The target is a DUF3052 domain-containing protein from Propioniciclava sinopodophylli, or possibly one domain of it.

Target sequence: MGFEPGQIIQELGWDTDVDESLRDAVMDAIDADLVEDALEAVDAVLLWWREEDGDVGDGLVDALRDLSSTGHIWLMTPKVGRDGYVEPADIAEGTATAGLVLASPASVSREWQAQRIVRPRAGKR

The starting binder is a helical miniprotein of 78 residues: SVIEEIRKKLEKQRRKLRVIARYSRSEEDREKARELLEEVEEALEELEEAEESGELSEEDEKRLRALVRRAVMFVNRQ

The site on the target spans strand residues Gln10 and Leu12, helical residues Glu52, Asp53, Asp62 and Arg65, and loop residues Gly13 to Thr16, Glu36, Asp37, Arg50 and Asp83. Every structure and outcome here is computed, and nothing has been measured in a lab. Each step makes substitutions in the reference, the best binder so far. The first reference is the starting design, which has no reliably predicted position on the target.

The first step combines Arg65→Leu, Arg69→Lys and Arg77→Asp in the binder's third helix. On this prediction, they would make binding weaker. Neither design docks convincingly, so contacts cannot explain the difference.

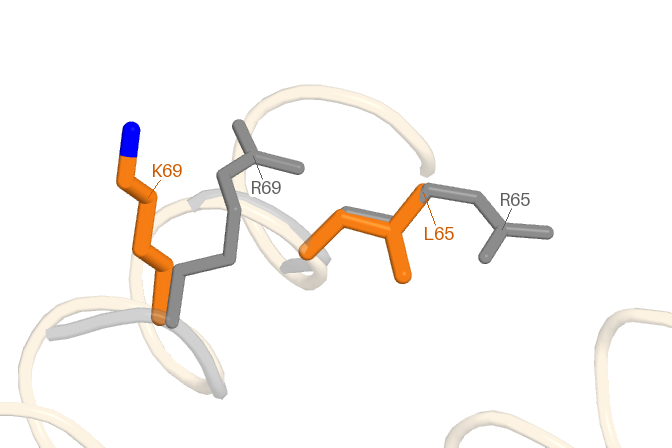
Arg69→Lys and Arg65→Leu, with the old binder laid onto the new pose; close-ups show old side chains in gray, new ones in orange and target residues in blue, though none is near enough here. Here and below, any dashes link polar atoms that lie close in one sampled model; a bond that most other predictions lack is treated as absent in the text.

The next change, Arg65→Asn and Arg77→Asp with Gln78→Asn at the binder's tip, is predicted to hurt binding. Again there is no trustworthy pose. Losing positive charge may be unhelpful against so acidic a target.

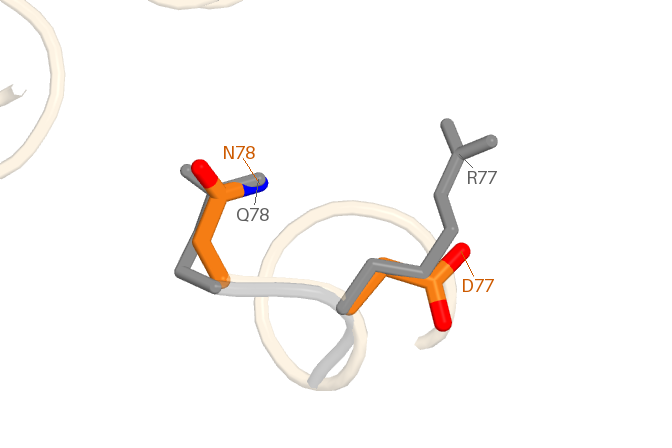
Arg77→Asp and Gln78→Asn, with the old binder laid onto the new pose and no target residue in range.

Glu5→Arg, in the first helix: a worse binder, by prediction. The placement remains uncertain, but adding positive charge just anywhere is apparently not enough.

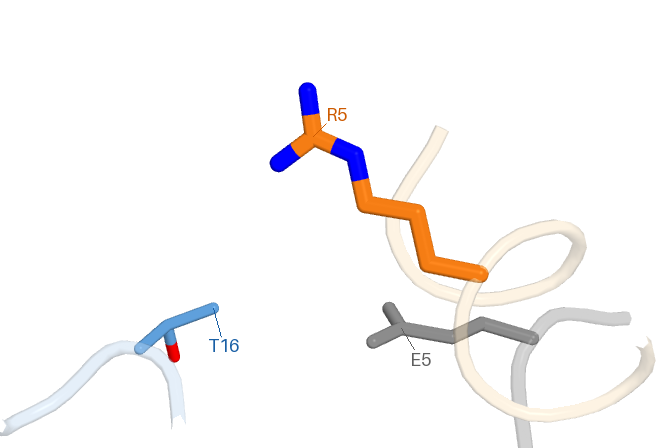
Glu5→Arg with the target's Thr16.

For the Lys9→Arg variant, also in the first helix, we'd expect binding to be far stronger than the reference's. A well-defined complex appears, with the binder's Arg9 forming a salt bridge to the target's Asp15. The charge is unchanged, so the gain may come from arginine's longer reach and its flat guanidinium group, which can offer a carboxylate two hydrogen bonds. This becomes the reference.

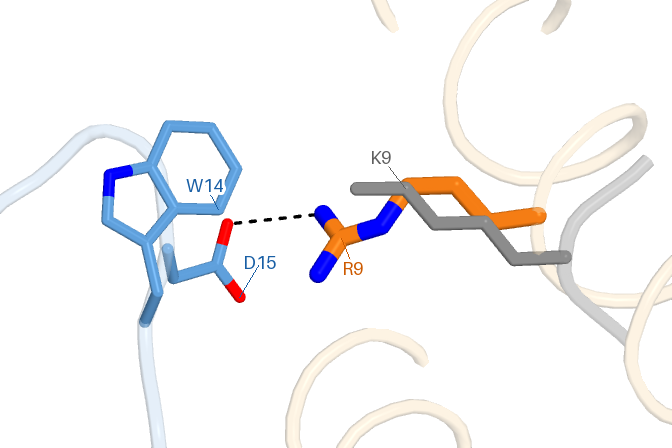
Lys9→Arg with the target's Trp14 and Asp15.

Pairing Glu27→Ala in the second helix with Lys62→Arg in the third is predicted to strengthen binding. The binder's Lys62 only grazes the target's Glu52 and Asp83, whereas arginine rests against both and forms a salt bridge with Glu52. Position 27 makes no lasting contact either way, so Arg62 is the likelier cause, though it is not tested alone. Both substitutions are kept.

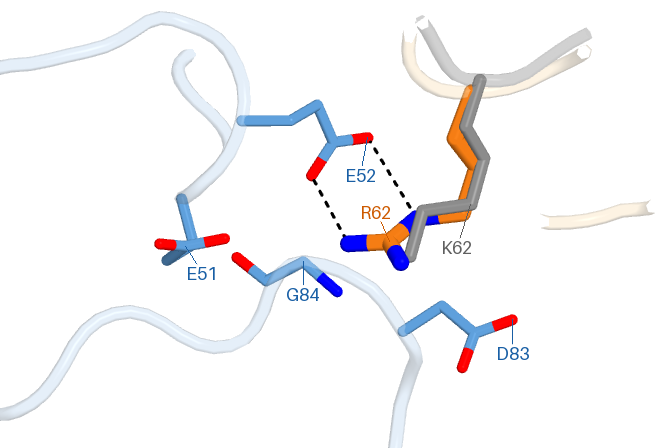
Lys62→Arg with the target's Glu51, Glu52, Asp83 and Gly84.

If Glu5→Asn is made, modelled binding is likely to be poorer. The binder's Glu5 sits near the like-charged Asp15 of the target, and asparagine removes that pairing without making a contact of its own. Relieving a repulsion ought to help, so the contacts leave this result unexplained.

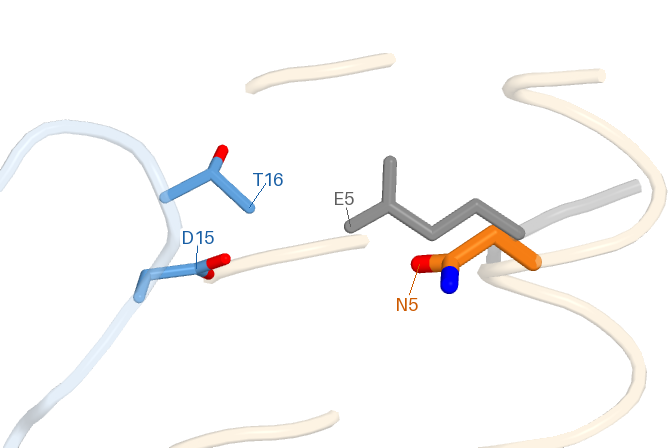
Glu5→Asn with the target's Asp15 and Thr16.

The following step combines Arg9→Lys, Arg62→Lys and, in the third helix, Asn76→Arg. On this prediction, binding would be much weaker. Lys9 loses the bridge to the target's Asp15, and Lys62 bridges to the target's Asp83 instead of Glu52. Position 76 trades a hydrogen bond with the target's Glu36 for packing on its Leu12 and a backbone hydrogen bond with its Arg65, whose positive charge is also close. The binder's Arg69 comes away from the target's Gly13, and its Glu5 from Asp15. Undoing the helpful Arg9 is a plausible cause, but the three effects cannot be separated.

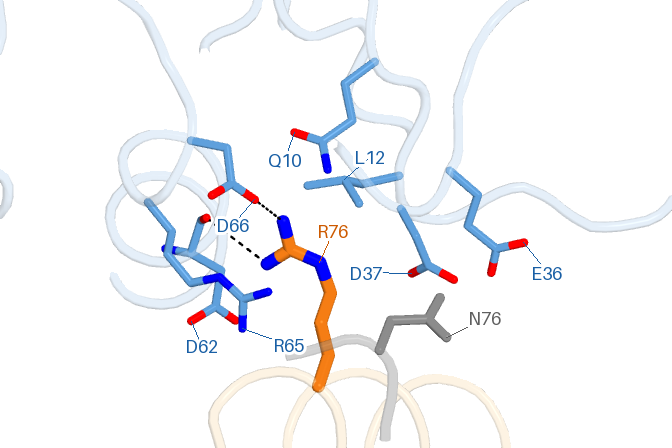
Asn76→Arg with the target's Gln10, Leu12, Glu36, Asp37, Asp62, Arg65 and Asp66.

The change of Arg25→Pro in a loop and Ala43→Gly in the second helix is predicted to be roughly neutral. Neither position holds on to the target before or after, and the reference stays.

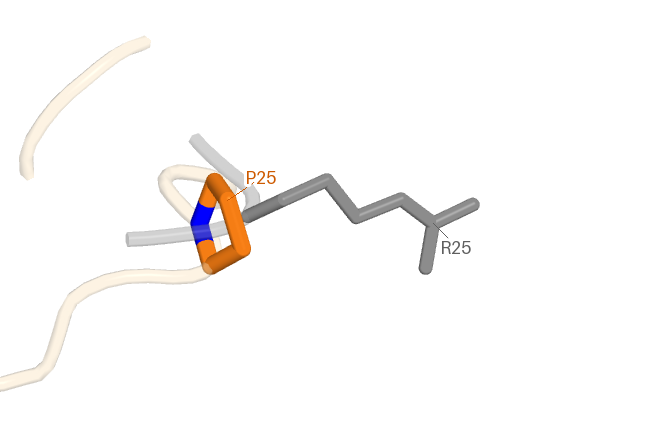
Arg25→Pro, with no target residue close enough to draw.

Asp60→Glu, in the third helix: little change in predicted binding. Neither acid engages the target. The binder's Arg65 gains a hydrogen bond to the target's Thr16 with no evident benefit, and the substitution is not kept.

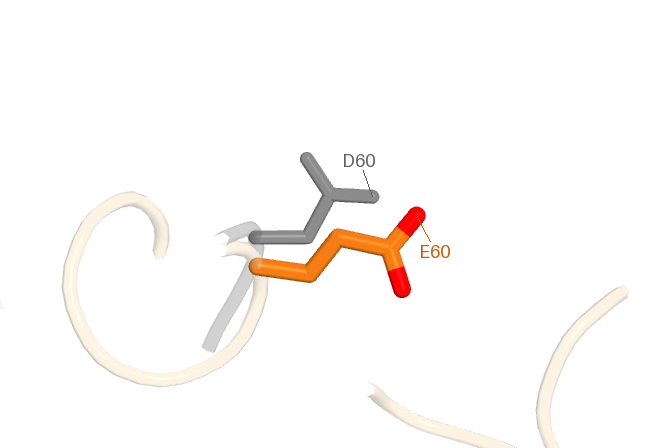
Asp60→Glu, with no target residue nearby.

For the variant with Arg62→Lys and Arg69→Asp, we'd expect binding to be far weaker than the reference's. The binder no longer docks reliably. In the reference, its Arg69 lies against the target's Gly13, Asp15 and Arg50 and, despite that neighboring positive charge, bridges to Asp15, Glu52 and Asp53. Aspartate would put a negative charge among three acids. Since earlier designs dock with Lys62, Asp69 is the stronger suspect.

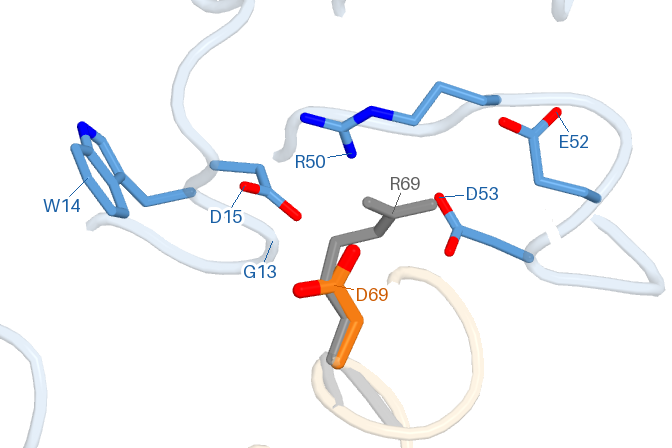
Arg69→Asp, laid onto the earlier pose, with the target's Gly13, Trp14, Asp15, Arg50, Glu52 and Asp53.

Arg9→Tyr together with Met73→Trp in the third helix is predicted to weaken binding sharply. No dependable pose remains. Tyrosine cannot form the salt bridge to the target's Asp15, and rigid tryptophan may not fit where flexible methionine nestles against the target's Leu12, Trp49 and Asp62. Either could be responsible.

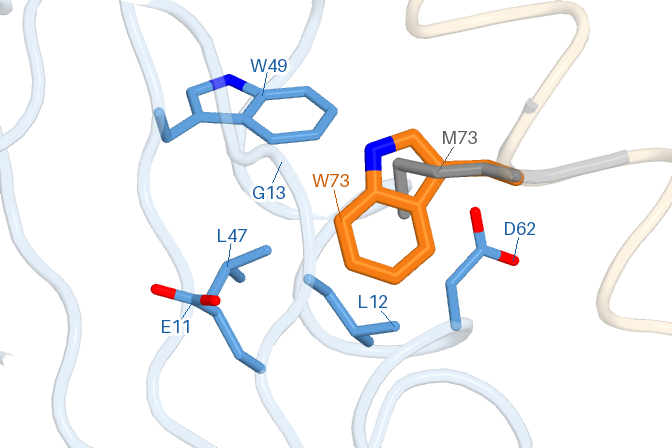
Met73→Trp, laid onto the earlier pose, with the target's Glu11, Leu12, Gly13, Leu47, Trp49 and Asp62.

If Glu5→Ser, Arg62→Ser and Arg69→Ala are made, computed binding is likely to be much poorer. The binder's placement becomes uncertain. Serine removes the acid near the target's Asp15, but the short, neutral residues at 62 and 69 cannot replace the arginines' bridges to the target's Asp15, Glu52 and Asp53, which probably matter more.

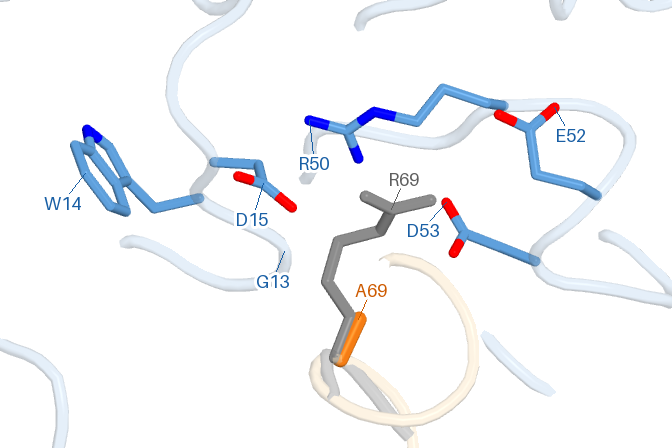
Arg69→Ala, laid onto the earlier pose, with the target's Gly13, Trp14, Asp15, Arg50, Glu52 and Asp53.

Next come Arg65→Lys, Arg69→Gly and Arg77→Tyr. On this prediction, they would make binding far weaker. The defined complex disappears. Besides Arg69's network, the step disturbs the binder's Arg65, which bridges to the target's Asp15, and its Arg77, which packs against the target's Asp62 and Arg65, with a salt bridge to the former and a backbone hydrogen bond to the latter. Glycine may also loosen the helix.

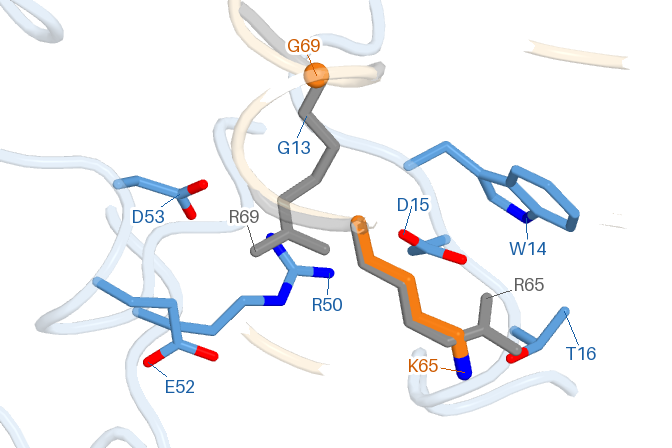
Arg69→Gly and Arg65→Lys, laid onto the earlier pose, with the target's Gly13 to Thr16, Arg50, Glu52 and Asp53.

The combined Arg62→Ile, Val72→Asn and Arg77→Asp change, all in the third helix, is predicted to hurt binding badly. Again no clear pose emerges. Isoleucine cannot bridge to the target's Glu52, and aspartate would face the target's Asp62 with a like charge. The binder's Val72 only brushes the target's Glu36, so its replacement may matter less.

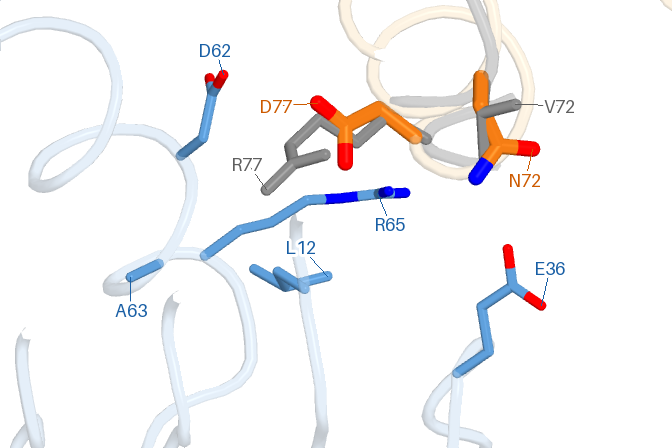
Arg77→Asp and Val72→Asn, laid onto the earlier pose, with the target's Leu12, Glu36, Asp62, Ala63 and Arg65.

Arg9→Gln with Ala66→Gln in the third helix: a much worse binder, as modelled. Docking is no longer reliable. Neutral glutamine gives up Arg9's bridge to the target's Asp15, and it may be too bulky where the binder's Ala66 sits against the target's Glu52.

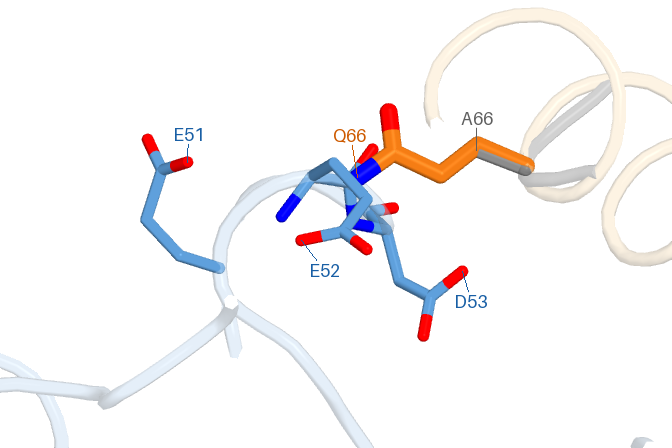
Ala66→Gln, laid onto the earlier pose, with the target's Glu51, Glu52 and Asp53.

For the Arg65→Asn variant, we'd expect binding to be far weaker than the reference's. The binder still docks, but the short, neutral asparagine merely skims the target's Asp15, and the binder's Glu5 is no longer near that residue. As this substitution comes alone, it suggests that the salt bridge from position 65 matters even with Arg9 and Arg69 present.

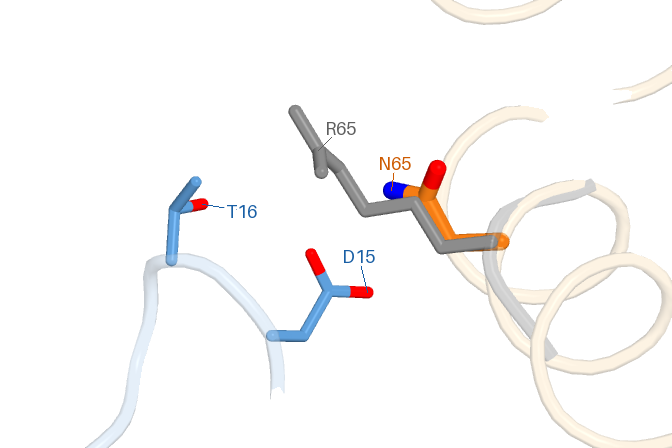
Arg65→Asn with the target's Asp15 and Thr16.

Lys12→Tyr and Lys16→Leu in the first helix, together with Asn76→Arg, are predicted to strengthen binding. Positions 12 and 16 have no persistent target contact before or after. Position 76 again exchanges its hydrogen bond to the target's Glu36 for packing on Leu12 and a backbone hydrogen bond with the target's Arg65, this time without the close like-charge pairing. The binder's Met73 loses touch with the target's Trp49. Arg76 offers the most direct explanation, though the other two could act through the binder's fold. All three enter the reference.

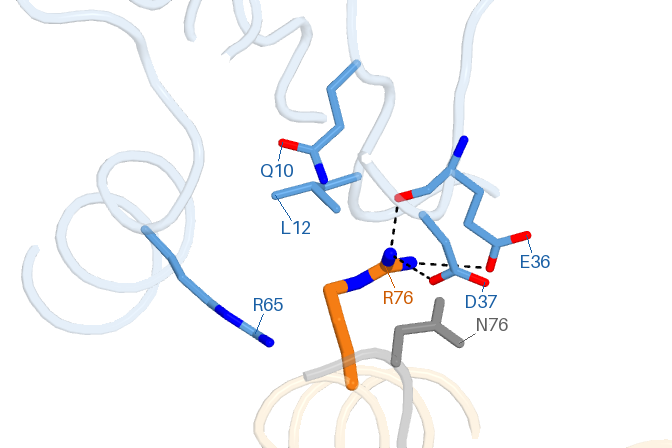
Asn76→Arg with the target's Gln10, Leu12, Glu36, Asp37 and Arg65.

If Glu55→Tyr is made in a binder loop, predicted binding is likely to be comparable. Neither side chain settles on the target. The binder's Glu58 is no longer near the target's like-charged Asp83, with no apparent gain, and the reference stays.

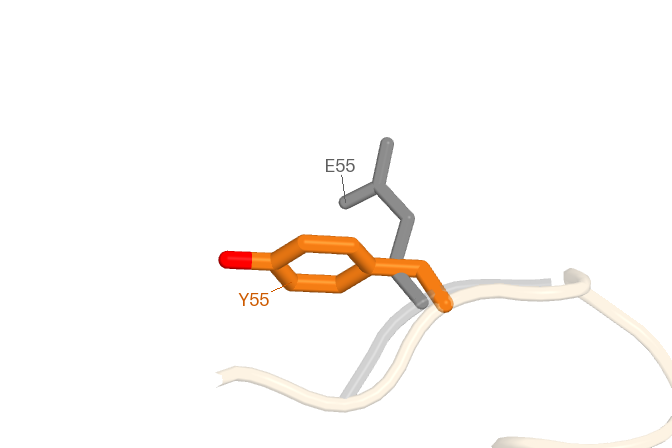
Glu55→Tyr, with no target residue within drawing range.

The best design overall carries Lys9→Arg, Lys12→Tyr, Lys16→Leu, Glu27→Ala, Lys62→Arg and Asn76→Arg. It has a confidently modelled interface and is predicted to bind far better than the start.

Final sequence: SVIEEIRKRLEYQRRLLRVIARYSRSAEDREKARELLEEVEEALEELEEAEESGELSEEDERRLRALVRRAVMFVRRQ

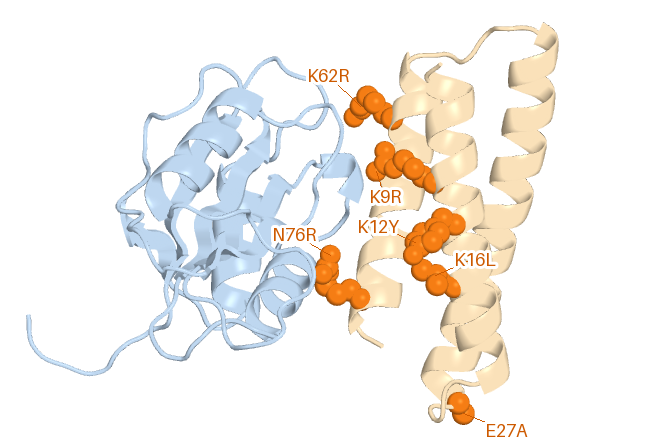
The whole final complex, with the target in pale blue, the binder in pale orange and side chains that differ from the start as orange spheres.

The predictions favor a binder that places arginines precisely against this target's acids, mostly from the third helix. The firmest evidence is for the binder's Arg9 and Arg65, each tested alone and each bridging to the target's Asp15. Combined substitutions also support Arg69 against the target's Asp15, Glu52 and Asp53, Arg62 against its Glu52 and Asp83, and Arg77 against its Asp62. More tentatively, the models favor a small residue at binder position 66, with flexible Met73 and Arg76 covering the target's Leu12.

They argue against acidic or short neutral replacements for the bridging arginines, and against assuming that lysine will do the same job. Binder position 5 fares better as glutamate than as arginine or asparagine, despite the acid nearby, while the substitutions tried at 25, 43, 55 and 60, which lack steady target contacts, make little predicted difference.